Nanobody variants against a bacterial ABM domain-containing protein

The target is an ABM domain-containing protein from bacteria.

Target sequence: MAVKIIIVRRVPREKEEDLRPLLLKMRALANTCPGYISGETLINYDDPEERLVISSWRALENWQDWVEDPRRRELQSQVDALLGSETLYSIYYNG

Starting nanobody, numbered sequentially along the chain: EVQLVESGGGLVKPGGSLRLSCAASGRTVSIGTMAWFRQAPGKEREFVSAIGFGGSTYYADSVKGRFTISRDNAKNSLYLQMNSLRAEDTAVYYCAAIFVGLLFFPDEFFPYWGQGTLVTVSS

The two are predicted to dock like this:
């Protein structure tokens, strides 16, 4: 069953340029993994520091395997350190 | 790669207390979400409590105020302090883990599980 993985994060304006290459590397790496379908980043129209990230995977286990990838873990650690907060995930499937 | 082993279950009278432990081995579980689930005979497995990386704690309504979840990162262990136990708390209790933060705790989101420890609350 395909899943959509939702992240809502706050990106302070002053951190955007440092964050961008980390997130680009993350997306590029995810794109090489089994079951990856797509990813997109949206900016809240009313609050430009709020970002909505949506990624799609063919199955939950594909995303769980991605979670465990050491390269993903290293990049995610750098993202969390830069932002000063843990990334929280919501997992959805088509109703 | 991750092994979870629960302990501390047993027989206790209503109103009593127990402390469950979950020892993790292999990889450090300090980053992400750890949770307790339970399954009573003939029932679906249900969420009990979770603790996130930042220390945020979550409880099912049925256990709020009676159960306390905690984590000791130095010992790579998760705990559940269960007070004011009732007969309906009788179940096999399972420890579960995932290495990311979650907003919801359905049991299918957790890839790592222990074998469970039995808690019986009986007169």
């Amino acid at each position: 069953m395909a899943v959509k993985i939702i992240i809502v994060r706050r990106v302070p304006r002053e951190k955007e340029e440092d964050l961008r290459p980390l997130l680009l590397k993350m997306r590029a790496l995810a794109n090489t993994c089994p079951g990856y379908i797509s990813g997109e980043t949206l900016i809240n129209y009313d609050d430009p520091e709020e970002r909505l990230v949506i990624s799609s995977w063919r199955a939950l286990e594909n995303w769980q395997d991605w979670v465990e990838d050491p390269r993903r873990r290293e990049l995610q650690s750098q993202v969390d350190a830069l932002l000063g907060s843990e990334t929280l995930y919501s997992i959805y499937y088509n109703g | 790669e991750v092994q979870l082993v629960e302990s501390g279950g047993g027989l206790v009278k209503p109103g009593g207390s127990l402390r469950l432990s979950c020892a993790a081995s292999g990889r450090t579980v300090s980053i992400g979400t750890m949770a307790w689930f339970r399954q009573a005979p003939g029932k679906e497995r249900e969420f009990v409590s979770a603790i996130g990386f930042g220390g945020s704690t979550y409880y099912a309504d049925s256990v709020k105020g009676r159960f306390t979840i905690s984590r000791d990162n130095a010992k790579n262990s998760l705990y559940l302090q269960m007070n004011s136990l009732r007969a309906e708390d009788t179940a096999v209790y399972y420890c579960a883990a995932i290495f990311v933060g979650l907003l919801f705790f359905p049991d299918e989101f957790f890839p790592y599980w222990g074998q469970g420890t039995l808690v019986t609350v009986s007169s």

Every structure and outcome here reflects a computed view of the interface, and none is a laboratory measurement.

The first trial makes G101S and E108S in the binder's CDR3, and the computed outcome is negative against the starting design, our reference. The backbone of G101 hydrogen-bonds to target E86 and Y89, while E108 only grazes target L60 and Q64. The variant cannot be placed reliably on the target, and neither mutation can be singled out.

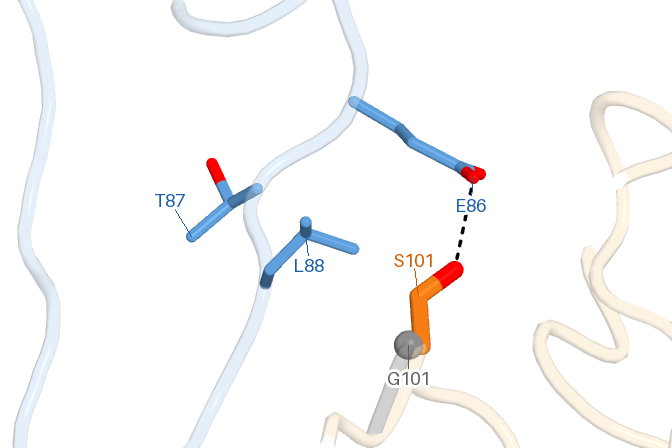
G101S beside target E86, T87 and L88, with the old side chain gray, the new one orange and target residues blue. Here and below, any dashes link polar atoms that lie close in one sampled model; the discussion ignores those that don't recur across predictions.

In the L102F variant, the predicted interaction is weakened. L102 only brushes target L88, Y89 and I91. An aromatic ring may fit poorly there, but with no dependable pose for the variant, that is conjecture.

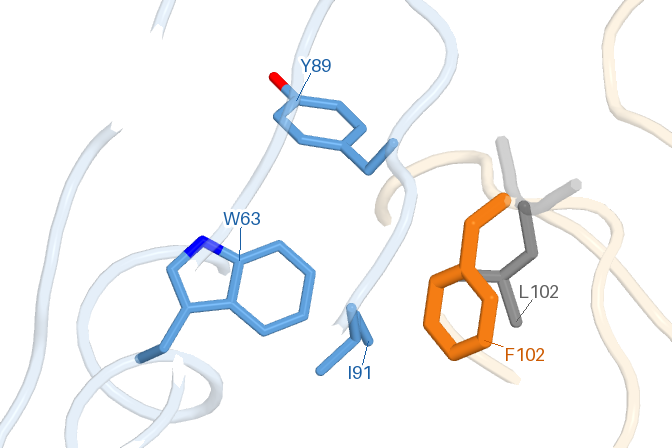
L102F laid onto the reference pose, near target W63, Y89 and I91.

Once G101L and F109R are made, the modelled interaction is undermined. In the reference, G101 supplies its backbone bonds, and F109 rests against target I91 while its backbone bonds to target Q64. Bulk at 101 or charge beside a hydrophobic surface could each be costly, though the variant's placement is too uncertain to tell.

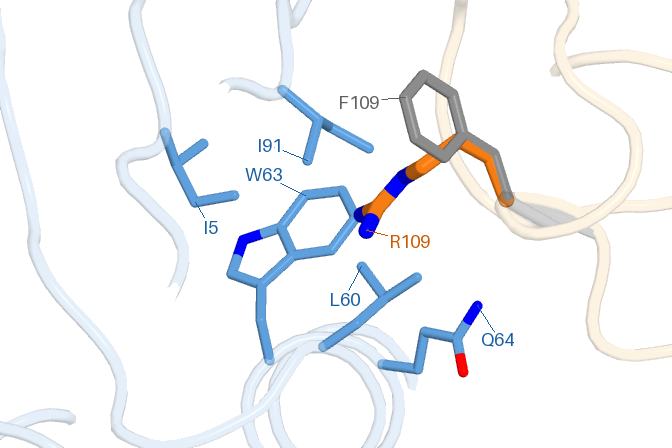
F109R laid onto the reference pose, with target I5, L60, W63, Q64 and I91.

The F109N variant is predicted to be a worse binder than the reference. Its contacts are uncertain, but a short polar amide is probably a poor substitute for the ring lying against target I91.

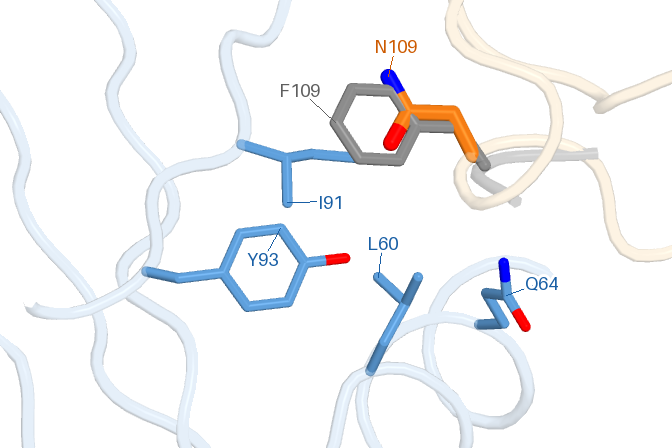
F109N with target L60, Q64, I91 and Y93.

Owing to L102K, the modelled complex weakens. Leucine's light contacts with target L88, Y89 and I91 give way to an ill-defined pose. Since both phenylalanine and lysine fare worse, leucine's shape may matter along with its hydrophobicity.

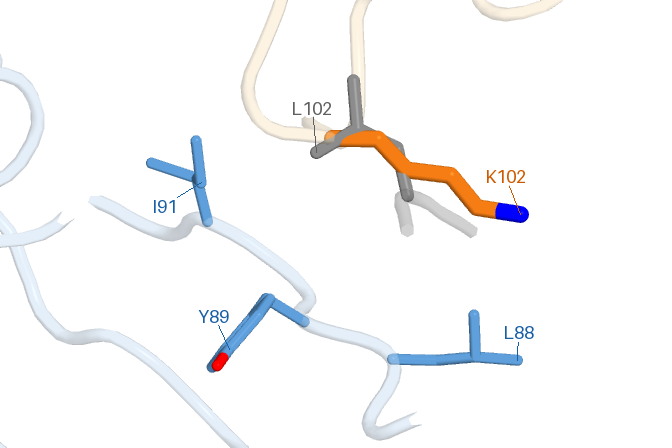
L102K with target L88, Y89 and I91.

Between the reference and the F110L variant, the better predicted binder is the reference. F110 hardly reaches target Q64, and the variant has no reliable placement, so the contacts do not explain the result.

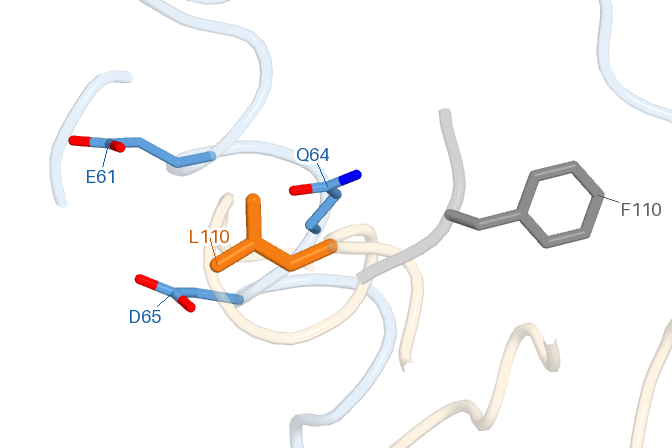
F110L laid onto the reference pose, near target E61, Q64 and D65.

Computed against the reference, G101N is negative for binding. Whether the backbone bonds to target E86 and Y89 survive is unclear, because the pose is uncertain. In this background, the loop may benefit from glycine's flexibility.

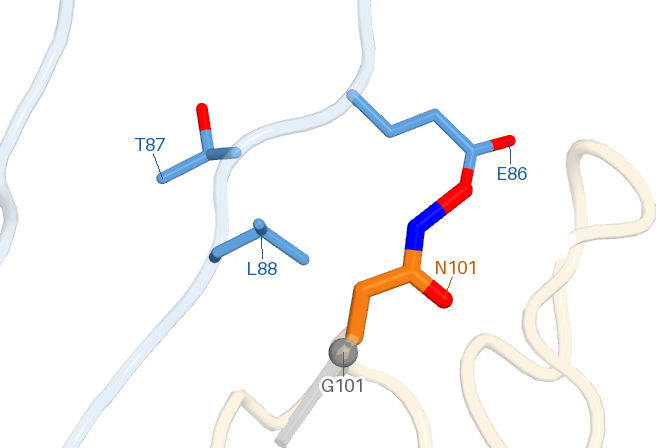
G101N with target E86, T87 and L88.

In the variant pairing G101N with P111R, the predicted interaction is strengthened, and this becomes the reference. N101 keeps the backbone pairing with target Y89 and bonds to target E86 through its side chain. Where P111 simply leans on target Q64, R111 also bonds to that residue's backbone and forms salt bridges with target D65 and E68. Binder R27 loses its own bridge to E68, and binder L103 its packing against target L88. Since G101N alone is unfavorable, P111R makes the difference here, plausibly by matching the acidic face of the target helix.

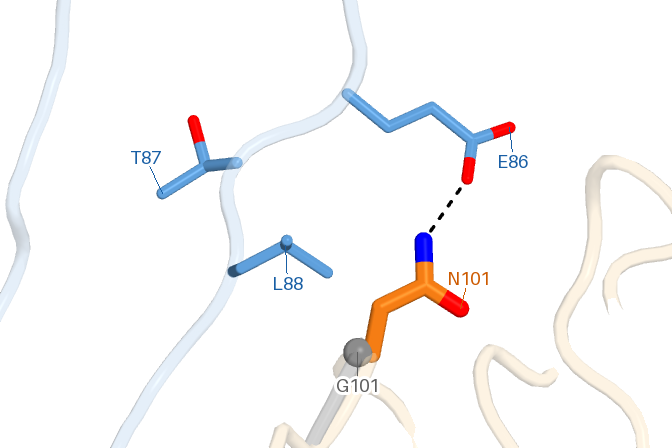
G101N in the double variant, with target E86, T87 and L88.

Once F104N is made, the modelled interaction is strengthened, and the mutation is carried forward. In the reference, F104 only skims target S90 and Y92, whereas N104 hydrogen-bonds to the backbone of target I91. A small amide seems well suited to the exposed backbone of this strand. Binder L103 regains target L88, and binder E108 now packs against target L60 and makes a backbone bond to Q64, although R111 loses its hydrogen bond there.

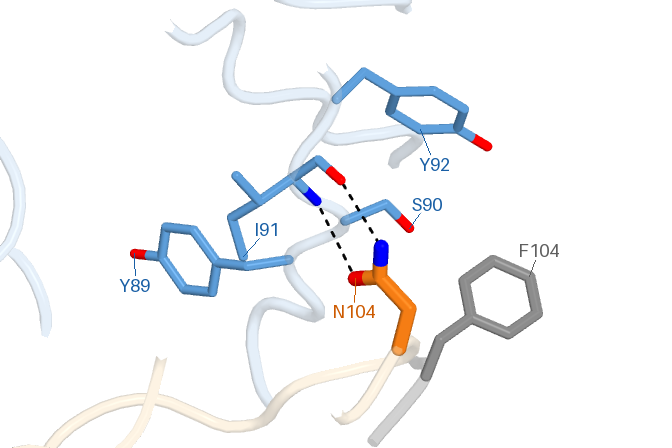
F104N with target Y89, S90, I91 and Y92.

The variant with F99E and L103F is predicted to be a far worse binder than the reference. F99 lies against target E68 and R73, while L103 contacts target L88 and pairs with the backbone of Y89. No trustworthy pose emerges for the variant. An acid near E68 and a larger ring near L88 are both plausible causes.

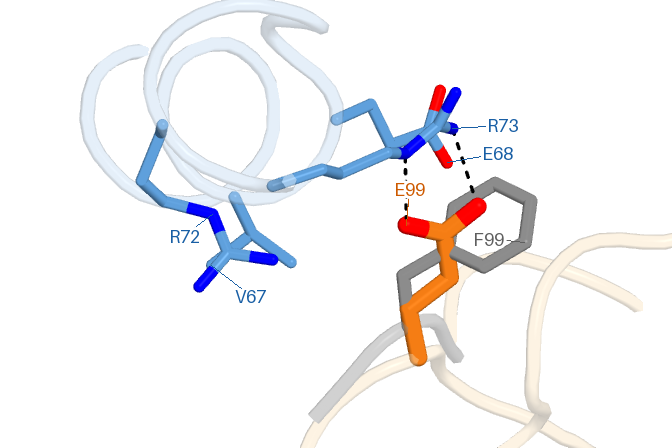
F99E with target V67, E68, R72 and R73.

Owing to F53S in CDR2, the modelled complex strengthens, giving a new reference. The phenylalanine packs against target E86, but serine hydrogen-bonds to it, and a hydroxyl is probably the better partner for a carboxylate. Binder S30 also comes into contact with target R73.

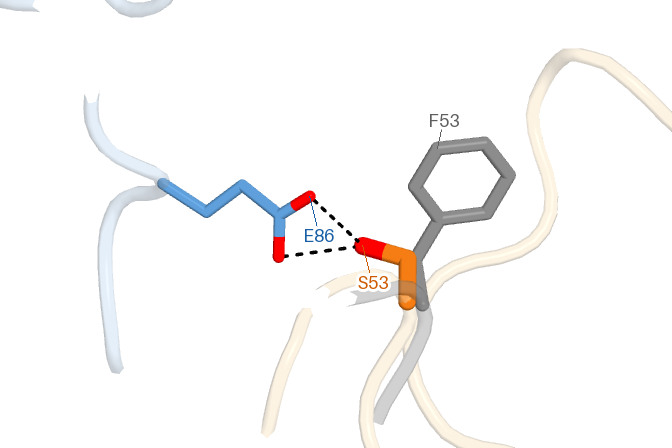
F53S beside target E86.

Between the reference and the N101S variant, neither is clearly the better predicted binder, so N101 stays. Serine keeps both the hydrogen bond to target E86 and the backbone pairing with target Y89, suggesting that either small polar residue serves. Extra packing against E86, a backbone bond from binder S53 to E86, and contact between binder L103 and Y89 bring no evident gain.

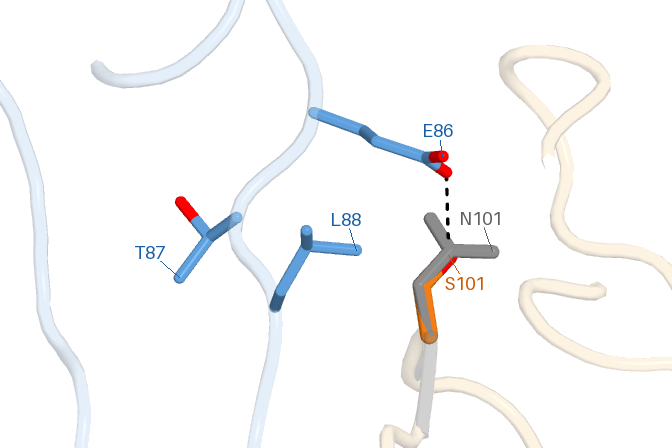
N101S with target E86, T87 and L88.

For N104Y, the computed outcome against the reference is negative for binding. Tyrosine lies against target S90 but gives up the bond to the backbone of target I91. Binder E108 loses its contacts with target L60 and Q64, and binder F99 its backbone bond to target R72, although R111 regains its bond to Q64. Both aromatics at 104 thus trail asparagine, which suggests that hydrogen bonding matters more here than covering surface.

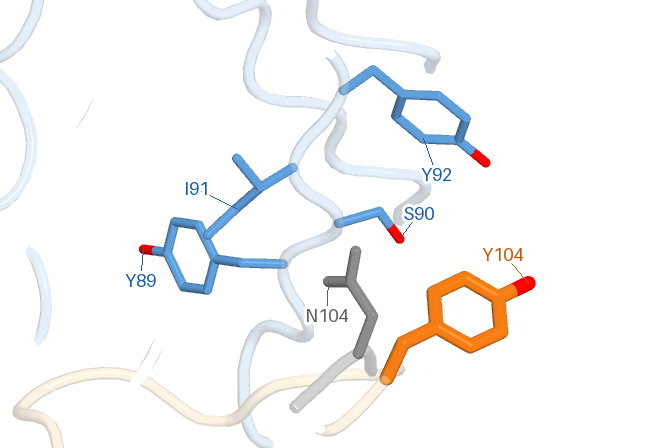
N104Y with target Y89, S90, I91 and Y92.

In the N101G variant, the predicted interaction is greatly weakened. Glycine still bonds to target E86 and Y89 through its backbone, but the side-chain bond is gone. Binder F99 loses contacts with target E68 and R72, and binder S30 with target R73, while binder R27 bridges to E68 again. Glycine outranks asparagine in the starting background, so the preference depends on context, perhaps because the intervening mutations seat the loop differently.

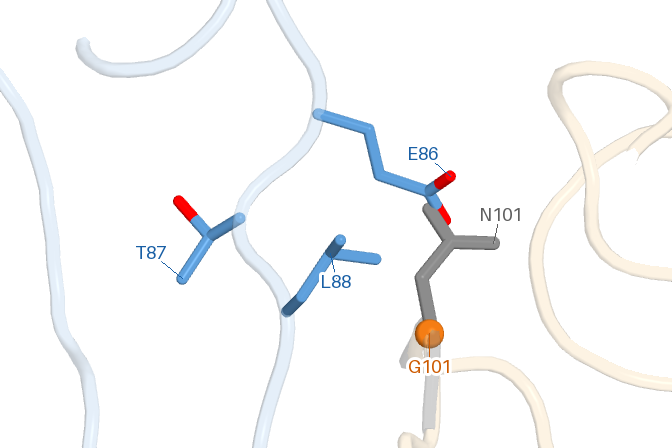
N101G with target E86, T87 and L88.

Once P106S is made, the modelled interaction is strengthened, and the variant becomes the reference. Neither residue at 106 touches the target consistently. Binder N104 gains packing against target S90, while binder S30 and E108 lose theirs against target R73 and L60, respectively. The contacts offer no clear explanation, though removing proline's constraint may let CDR3 settle more comfortably.

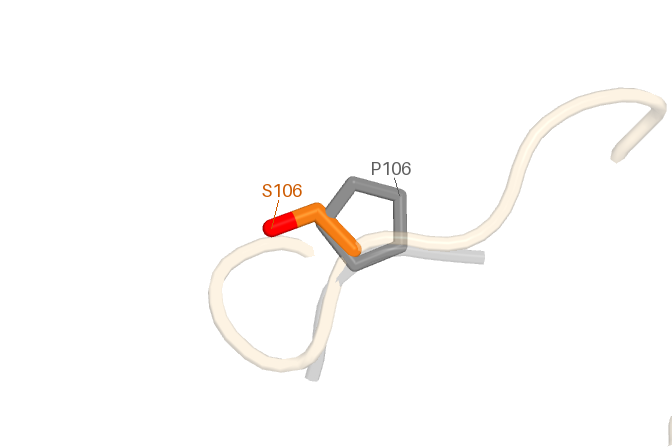
P106S, with no target residue close enough to be drawn.

The variant with F99E and R111W is expected to bind far worse than the reference. E99 forms a salt bridge with target R73, but sits near the like charge of target E68 and gives up the ring's packing and the backbone bond to target R72. W111 still rests on target Q64 and hydrogen-bonds to E68, but cannot form the salt bridge with D65. Binder I98, E108 and Y112 also lose contacts, with target W63, Q64 and E68, respectively. Both mutations make the binder more negative opposite an acidic patch, a likely cost that cannot be divided between them.

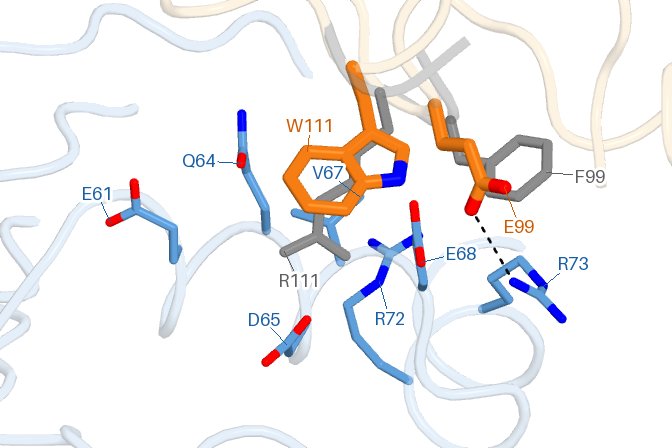
R111W and F99E with target E61, Q64, D65, V67, E68, R72 and R73.

With I98L, the modelled complex holds about as well as before, and I98 is retained. Isoleucine contacts target W63, whereas leucine finds no lasting partner. Binder L102 gains packing against target I91, which may compensate, or the lost contact may simply contribute little.

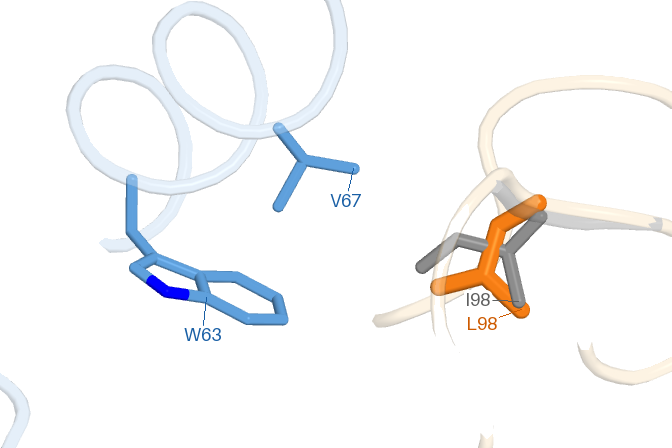
I98L with target W63 and V67.

Between the reference and the variant with S53G and R111D, the better predicted binder is the reference, by a wide margin. Glycine removes the hydroxyl that bonds to target E86, and aspartate puts a negative charge where arginine pairs with target D65. Repulsion is a reasonable suspicion, but the pose is uncertain and neither mutation is tested alone.

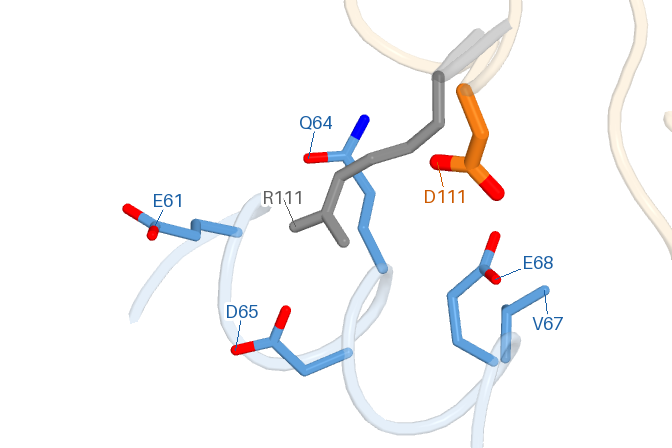
R111D laid onto the reference pose, with target E61, Q64, D65, V67 and E68.

The best design overall carries F53S, G101N, F104N, P106S and P111R. It is predicted to bind far better than the start, and its interface is modelled with confidence.

Final sequence: EVQLVESGGGLVKPGGSLRLSCAASGRTVSIGTMAWFRQAPGKEREFVSAIGSGGSTYYADSVKGRFTISRDNAKNSLYLQMNSLRAEDTAVYYCAAIFVNLLNFSDEFFRYWGQGTLVTVSS

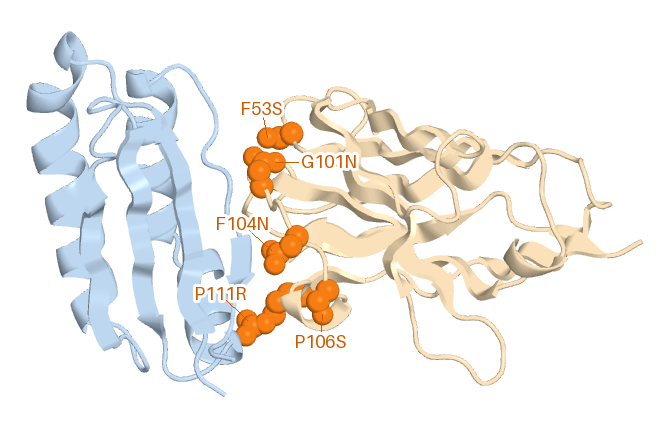
The whole final complex, with the target pale blue, the binder pale orange and side chains that differ from the start as orange spheres.

The predictions favor a binder whose CDR3 pairs with the backbone of target Y89 through positions 101 and 103, surrounded by hydrophobic contacts: V100 against target W63, V67 and Y89, L103 against L88, and F109 against L60 and I91. Along the target helix, they favor arginine at 111 opposite D65, with the aromatic F99 against E68 and R73, and Y112 packing and hydrogen-bonding at E68.

Small polar side chains are preferred at 53, facing target E86, and at 104, facing the backbone of target I91. With R111, N104 and S53 present, asparagine or serine suits 101, although its side-chain bond to E86 is not evident in the final model. Serine is favored over proline at 106, probably indirectly.

The predictions argue against aromatics at 53 and 104, a polar replacement for F109, and a return to glycine at 101 in the improved loop. Acids at 99 and 111 also look unfavorable, though they appear only in paired mutations. L102 and F110 are best kept, since every replacement tried lowers predicted binding despite their light contact with the target.